# Pairing a minibinder with a strand of a RidA family protein

An exposed β-strand poses a two-part chemical problem: its backbone needs hydrogen-bond partners, while the nonpolar side chains around it need cover from water. The site on this RidA family protein from Micromonospora craniellae offered such a strand, with helices on one side and more sheet on the other.

Target sequence: MGYSRGIRVGNQIFVAGTTAIDANGKACAEDVGAQTDYVIRKIQATLRQLGGELHHVVSTVTHLTDLSYFDDYARMFQKYFGDITPVNTTVQAPLLRPDLLVEITATAVLVQSSDFTSSSTS

Starting 68-residue minibinder: GRRVEVFYVDEENEDEVLERVRRALRETGADVFVIVRGLESLAEALEFARRFQRRAQEIAEEVRREAQ

This is the structural model for those sequences.
């Protein structure tokens, strides 16, 4: 899975398109619900490395390889984002590997930047 | 209790869908899903999805500021 999958610019964090590829280079599961769970956990980890949390996510773009997967994808998405209410745009699109069913790109906005003053050592 | 709001968007109804998104976020606090439809090519659908997402993000940020 290469190097950094996200960047921070000021109070915004951009998490690049994230799929369910595991440490072995394979999709973590065959079903879209399990893939969505894994994708969101990866996004959460990236956000935390950059000083954010899932509740900072304001919008996502989701590529689903088949729109018939929408209900299972959305149900899993709600488990993570239920009180956060991002706007989620879904489009049907192929992914680079046939075993990957879902890809999510996320944008987070940090409000109340006072958290940065506590991380300064000078 | 969480609601799901699902809207279908294309180039002809984009502004209408954005206003429905704004209302859903303000009034219900629902998870809002927008599905891109009606575009004949993948490239057009992806470009439209990116443009739409930027406009929808602006709305989500506005609504969050109003709630503070």
């Amino acid at each position: 899975m290469g190097y950094s999958r996200g960047i921070r610019v000021g109070n915004q964090i951009f998490v690049a398109g994230t799929t369910a590829i595991d440490a072995n280079g394979k999709a973590c599961a065959e079903d879209v619900g399990a893939q969505t769970d894994y994708v969101i956990r990866k996004i959460q980890a990236t956000l935390r490395q950059l000083g954010g949390e899932l509740h900072h996510v304001v919008s996502t773009v989701t590529h689903l390889t088949d729109l018939s997967y929408f209900d299972d994808y959305a149900r899993m998405f709600q488990k993570y984002f239920g009180d956060i209410t991002p706007v989620n745009t879904t489009v049907q699109a192929p992914l680079l590997r046939p075993d990957l069913l879902v890809e999510i790109t996320a944008t987070a906005v940090l409000v109340q930047s006072s958290d940065f003053t506590s991380s300064s050592t000078s | 209790g969480r609601r799901v709001e699902v809207f279908y968007v294309d180039e002809e109804n984009e502004d209408e869908v954005l206003e429905r998104v704004r209302r859903a976020l303000r009034e219900t606090g629902a998870d809002v899903f927008v599905i891109v439809r009606g575009l004949e090519s993948l490239a057009e659908a992806l470009e439209f999805a990116r443009r739409f997402q930027r406009r929808a993000q602006e709305i989500a940020e506005e609504v969050r500021r109003e709630a503070q």

The binder's second strand paired with target Asn88 and Thr90, and its second helix lay across the target's sheet. All structures and binding outcomes here came from computation, and none was measured. Each trial mutated the binder and was compared with the parent sequence, meaning the best design up to that point.

## Trial 1: p.Val34Met + p.Ala45Val

Binder Val34 made backbone hydrogen bonds with target Asn88 and Thr90, while Ala45 grazed target Val91. Once both mutations were introduced, the predicted interaction persisted essentially unaltered, and the parent was kept. Met34 added packing on target Val87 and Asn88, and Val45 on Val91. Binder Val21 and Leu46 lost contacts, perhaps cancelling those gains.

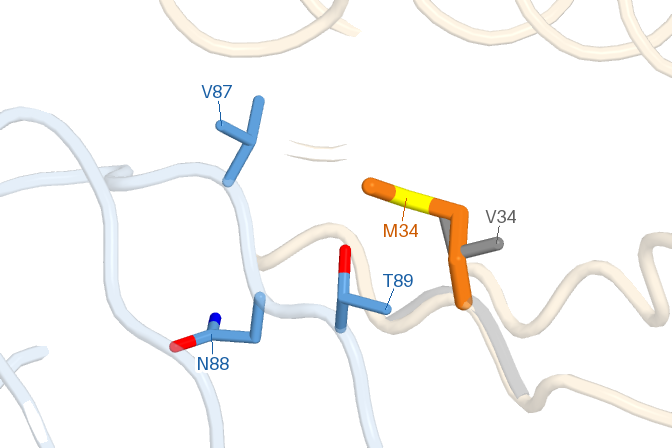
The p.Val34Met site near target Val87, Asn88 and Thr89, with the old side chain gray, the new one orange and target residues blue. Here and below, any dashes link polar atoms that lie close in one sampled model; the text goes by what most predictions agree on, which may be fewer bonds.

## Trial 2: p.Gly29Trp + p.Leu46Phe

Gly29, in a binder loop, brushed target Thr85, and Leu46, in the second helix, rested on target His63. In this variant, predicted recognition of the target was poorer. Phe46 reached target Val91 and Ala93 as well, but Trp29 found no stable partner. Binder Val32 lost a hydrogen bond to target Asn88, so the added bulk may have disturbed the strand pairing.

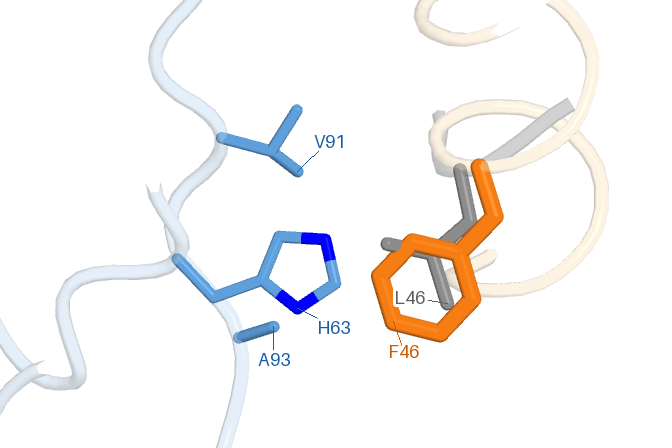
The p.Leu46Phe site beside target His63, Val91 and Ala93.

## Trial 3: p.Arg2Lys + p.Leu25Ala

Binder Arg2 lay against target Gly82 and formed a salt bridge with Asp83; Leu25, in the first helix, covered target Val87. The variant's engagement with the target was predicted to fade sharply. No reliable pose emerged. Lysine preserved the charge, whereas alanine removed nonpolar bulk, but their effects could not be separated.

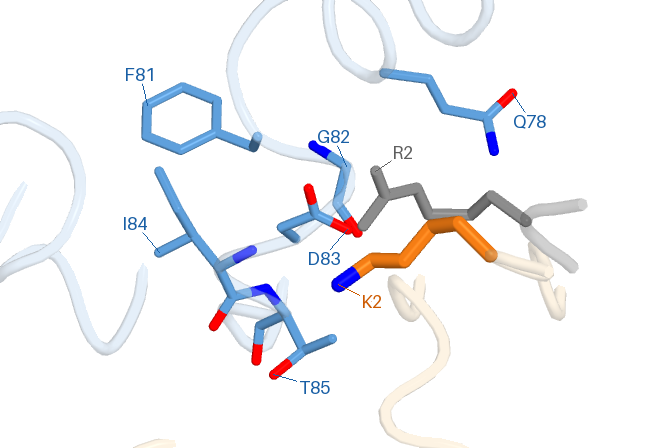
The p.Arg2Lys site near target Gly82 and Asp83, with the variant laid onto the earlier pose.

## Trial 4: p.Arg2Lys + p.Gln57Asp

The Arg2 change was now paired with one at binder Gln57, which packed against target Val58, Ser59 and Thr107 and hydrogen-bonded to Ser59. With these mutations, the modelled interaction weakened greatly. The binder could not be placed with confidence. A short, charged aspartate may suit this partly nonpolar patch badly, although Lys2 remained a suspect too.

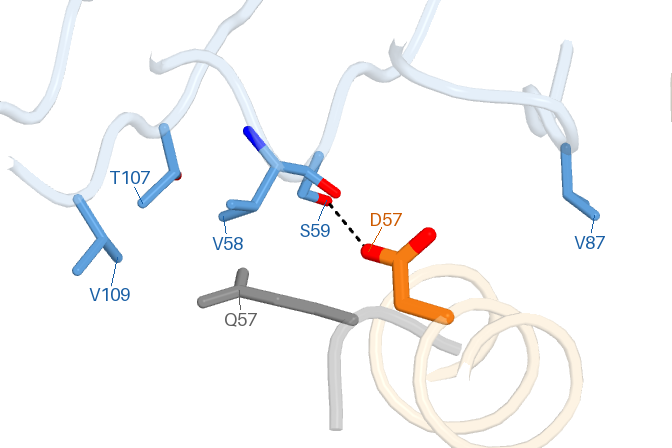
The p.Gln57Asp site near target Val58, Ser59 and Thr107.

## Trial 5: p.Arg2Asn

This mutation alone removed the binder arginine that paired with target Asp83. Predicted recognition was intact, and the parent stayed in place. Asn2 made a backbone hydrogen bond to target Gln78 instead, suggesting that the salt bridge was dispensable.

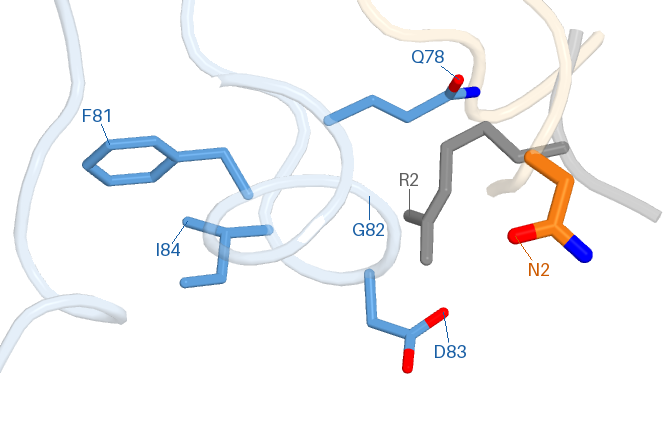
The p.Arg2Asn site near target Gln78, Gly82 and Asp83.

## Trial 6: p.Gly29Leu + p.Ala56Val

Binder Gly29 barely reached target Thr85, while Ala56, in the second helix, sat against target Val87. The variant's predicted engagement faded, and its pose was uncertain. Valine may have crowded a snug contact, or the loop may have needed glycine's flexibility.

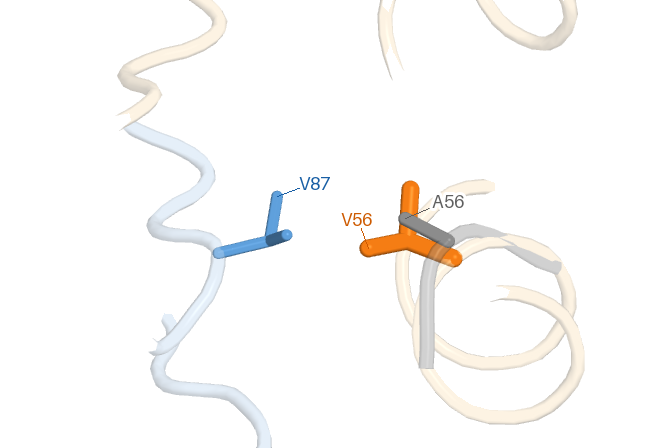
The p.Ala56Val site facing target Val87.

## Trial 7: p.Glu61Met

Glu61, late in the binder's second helix, leaned on target Val109. Once methionine was introduced, the predicted interaction strengthened, and this variant became the parent. Met61 covered both target Val58 and Val109, where a flexible nonpolar chain probably fitted better than a carboxylate. Binder Leu46 also gained packing on target Val91, while binder Gln53 and Arg64 added hydrogen bonds to target Thr89 and the His55 backbone, respectively.

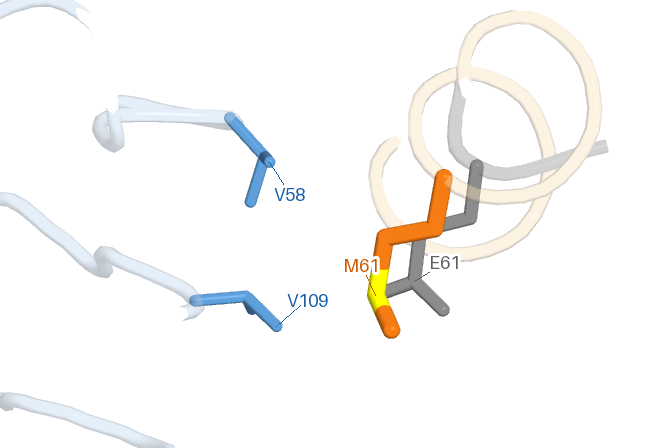
The p.Glu61Met site beside target Val58 and Val109.

## Trial 8: p.Val4Tyr + p.Ala49Lys

Val4, on the binder's first strand, touched target Gln78, and Ala49, in the second helix, touched target Val91. In this variant, predicted recognition was much poorer. Yet Tyr4 added packing on target Phe70 and Ala74 and a hydrogen bond to Asp71, while Lys49 lay against target Val61 and Val91. Burying a charge among valines may have outweighed these gains, and binder Leu46 also lost its hold on Val91.

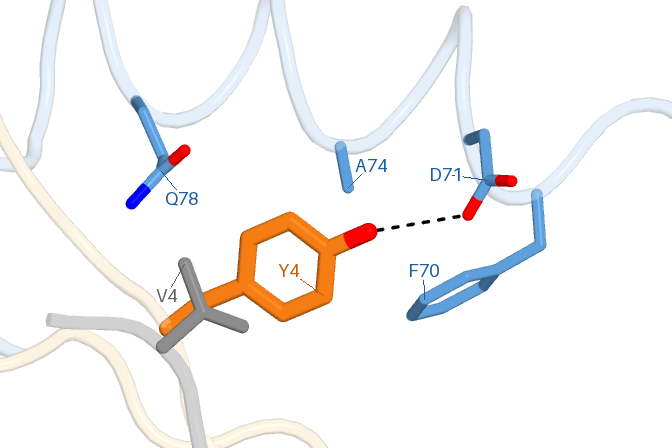
The p.Val4Tyr site near target Phe70, Asp71, Ala74 and Gln78.

## Trial 9: p.Val34Leu

Binder Val34 paired through its backbone with target Asn88 and Thr90. The leucine variant's computed engagement declined. Leu34 kept the pairing and added packing on Asn88, so the contacts did not explain the decline. Leucine's shape may have fitted less well than valine's, although methionine had been tolerated alongside p.Ala45Val.

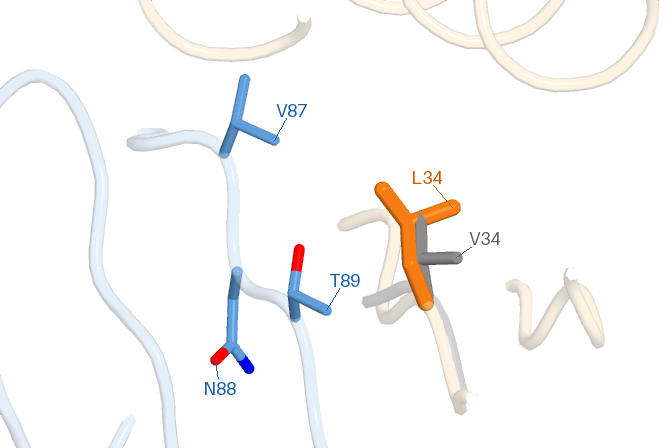
The p.Val34Leu site beside target Val87, Asn88 and Thr89.

## Trial 10: p.Leu42Val + p.Leu46Phe

Binder Leu42 covered target Ala93 and Pro94, and Leu46 covered target His63 and Val91. With both replaced, the predicted interaction weakened. The shorter Val42 retained only Pro94, Phe46 extended to Ala93, and binder Gln53 lost its bond to target Thr89. The leucines probably fitted this patch better, though Phe46 was never tested alone.

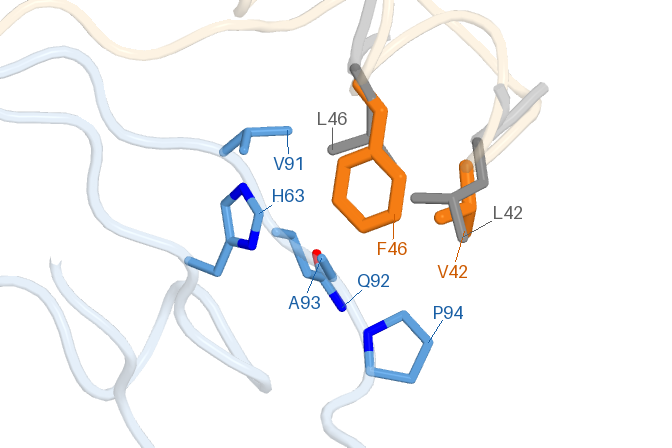
The p.Leu42Val + p.Leu46Phe sites near target His63, Val91, Ala93 and Pro94.

## Trial 11: p.Asp31Gln + p.Ala60Val

Asp31, on the binder's second strand, hydrogen-bonded to target Gln78, while Ala60, in the second helix, only skimmed target Val58 and Val87. Predicted recognition was much better, and both mutations entered the parent sequence. Gln31 packed on target Phe77 and bonded to the Pro86 backbone, and Val60 settled against both valines. Shedding a charge near an aromatic ring and filling a nonpolar gap could each have helped.

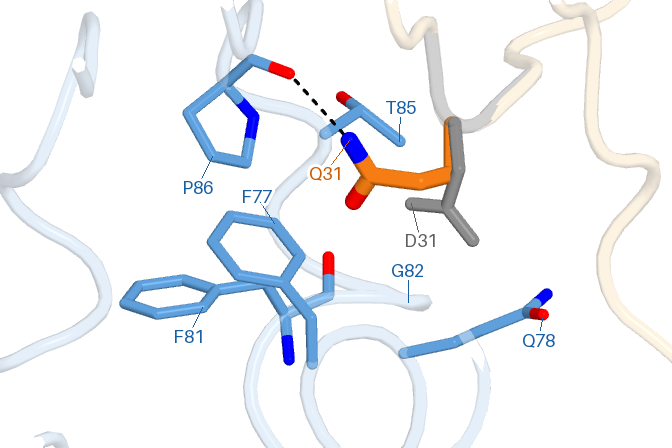
The p.Asp31Gln site near target Phe77, Gln78 and Pro86.

## Trial 12: p.Val32His

Binder Val32 packed on target Val87 and paired through its backbone with Asn88. The variant's engagement was predicted to fall steeply. His32 still touched Val87, but the pairing was gone, as was the bond from binder Gln31 to target Pro86. The larger, polar ring probably pushed this end of the strand out of position.

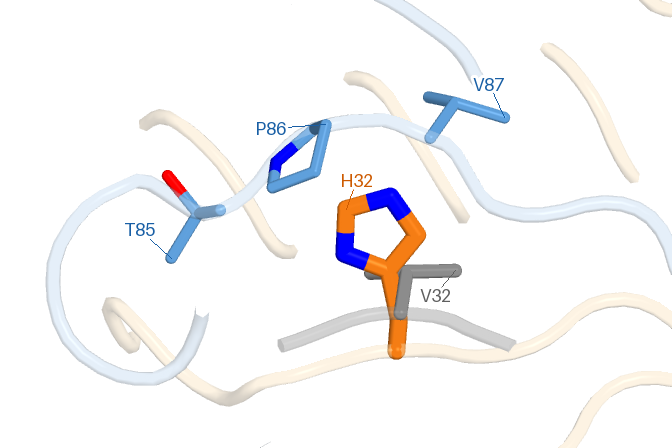
The p.Val32His site near target Thr85, Pro86 and Val87.

## Trial 13: p.Gln53Asp

Gln53, midway along the binder's second helix, hydrogen-bonded to target Ser59 and packed against Ser59 and Val61. Once aspartate was introduced, the modelled interaction strengthened, giving a new parent. Asp53 kept the hydrogen bond and the Val61 contact, while neither it nor binder Gln57 packed on Ser59 any longer. A shorter side chain may have met the hydroxyl with less crowding, but no new contact explained the gain.

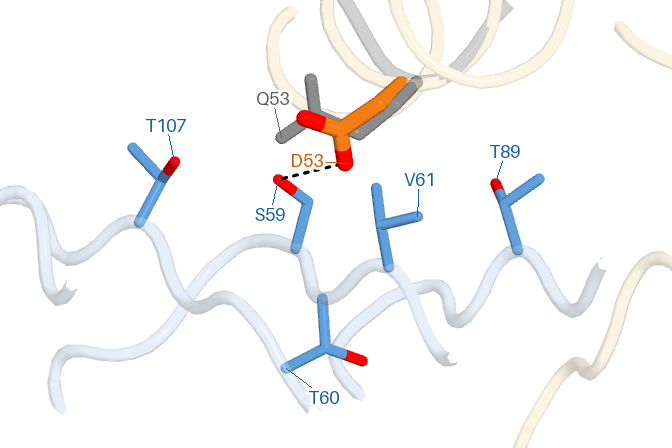
The p.Gln53Asp site near target Ser59 and Val61.

## Trial 14: p.Ala30Arg + p.Asp53Glu

Binder Ala30, in a loop, scarcely touched target Thr85, and Asp53 bonded to target Ser59. In this variant, predicted recognition was poorer. Arg30 remained peripheral, while Glu53 kept the bond and packed on Ser59 as glutamine had. This fitted a preference for a short side chain at binder position 53, although Arg30 may have contributed.

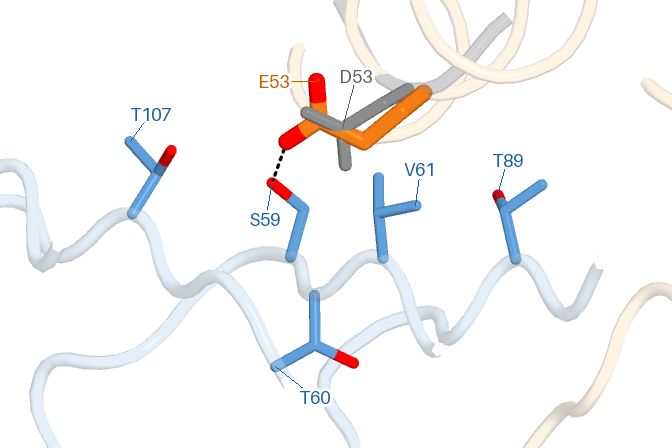
The p.Asp53Glu site near target Ser59 and Val61.

## Trial 15: p.Phe33Arg + p.Gln57Asp

Phe33, on the binder's paired strand, nestled among target Phe70, Tyr73, Ala74, Phe77 and Asn88. Binder Gln57 touched target Val58 and bonded to Ser59. The variant's predicted engagement dropped drastically, leaving no trustworthy pose. Arginine was probably a poor match for an aromatic pocket, but Asp57 had also appeared in an earlier large loss.

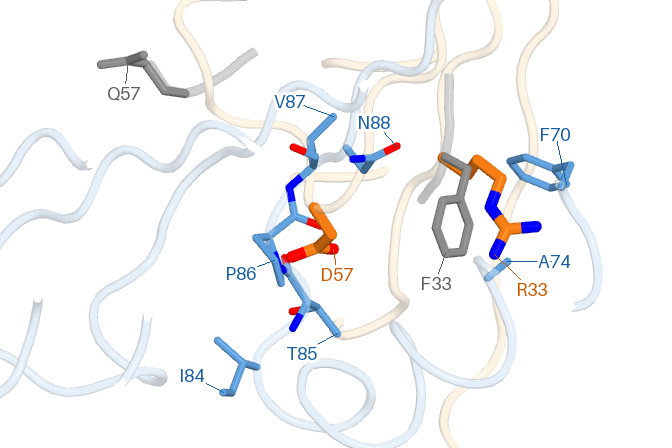
The p.Phe33Arg + p.Gln57Asp variant laid onto the earlier pose, near target Phe70, Ala74 and Asn88.

## Trial 16: p.Val32Leu

This mutation enlarged binder Val32, the partner of target Val87 and Asn88, while keeping it nonpolar. With leucine in place, the predicted interaction weakened greatly. Leu32 held no consistent target contact. Together with the histidine result, this suggested a need for valine's compact, strand-favoring shape.

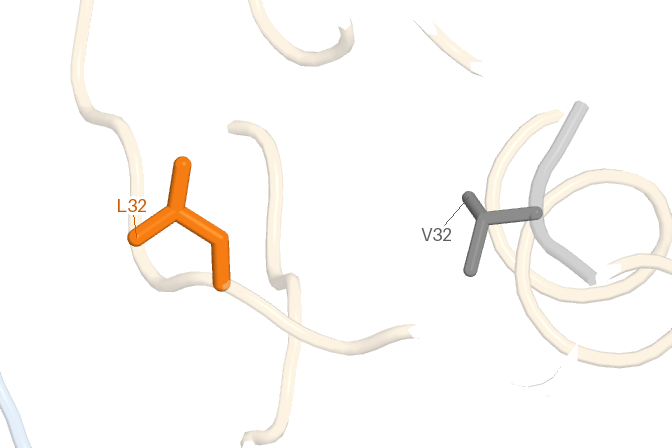
The p.Val32Leu site, with the old binder laid onto the new pose and no target residue close enough to draw.

## Trial 17: p.Arg65Met

Arg65, near the end of the binder's second helix, had no lasting target contact. In the methionine variant, computed recognition was far poorer. Met65 found no partner either, but the pose shifted and binder Arg64 lost its bond to the target His55 backbone. Direct contacts at the mutated position offered no explanation.

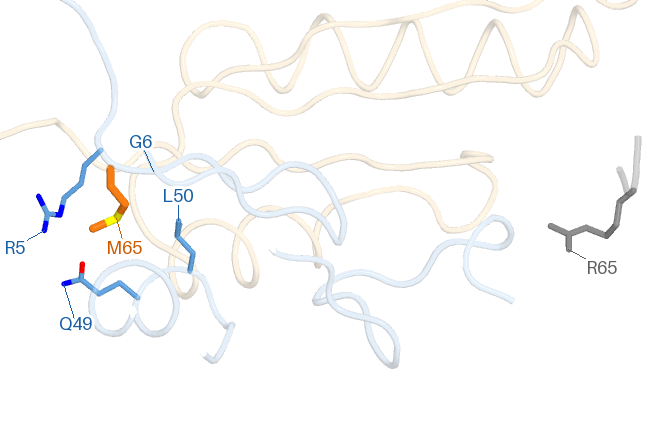
The p.Arg65Met site, with the old binder laid onto the new pose near target Arg5, Gly6, Gln49 and Leu50.

## Trial 18: p.Arg2His

In this parent, binder Arg2 only grazed target Gln78, Gly82 and Asp83. The variant's engagement was predicted to fade markedly, and no dependable pose was found. Such faint contacts did not account for the loss, especially as asparagine had been tolerated in an earlier parent.

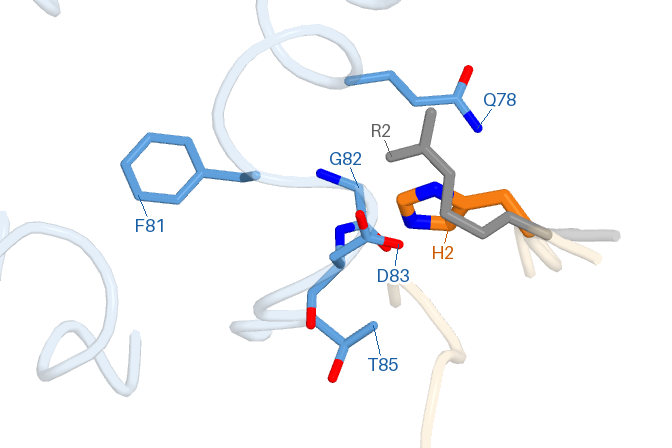
The p.Arg2His site near target Gln78, Gly82 and Asp83, with the variant laid onto the earlier pose.

## What this target wants from a binder

The best design overall came from trial 13 and carried p.Asp31Gln + p.Gln53Asp + p.Ala60Val + p.Glu61Met. Its interface was modelled with confidence, and its predicted binding was far better than that of the starting design.

Final sequence: GRRVEVFYVDEENEDEVLERVRRALRETGAQVFVIVRGLESLAEALEFARRFDRRAQEIVMEVRREAQ

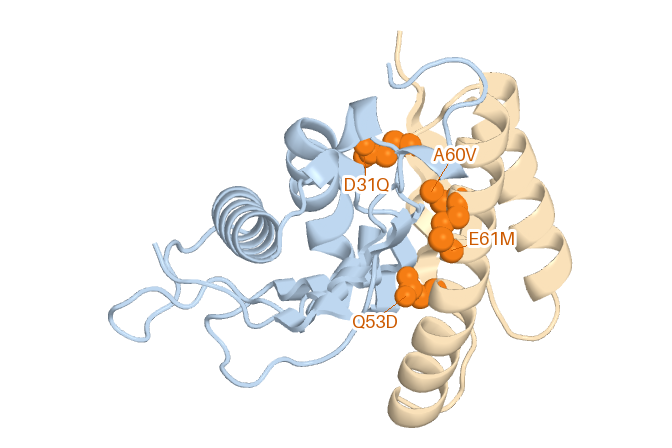
The whole final complex, with the target pale blue, the binder pale orange and side chains that differ from the start as orange spheres.

The predictions favored a binder strand whose Val32, Val34 and Val36 paired with target Asn88 and Thr90, with binder Phe33 in the aromatic pocket and Ile35 on target Leu67 and Phe70. Along the helix, they favored nonpolar cover: binder Leu42 and Leu46 over the patch around target Val91 and Pro94, Ala56 on target Val87, and Met61 on target Val58 and Val109. Binder Val60 and the neutral Gln31 were favored as a pair. Polar contacts completed the interface, with the short Asp53 and Gln57 of the binder bonding to target Ser59, and binder Arg64 bonding to the target backbone.

The predictions argued against larger residues at binder position 32, leucine at 34, histidine at 2 and methionine at 65. With less certainty, because these mutations came in pairs, they also disfavored bulk at binder positions 29 and 46 and charge at 33, 49 and 57. Added contacts were no guarantee of better predicted binding, and the designs that advanced all kept the strand pairing intact.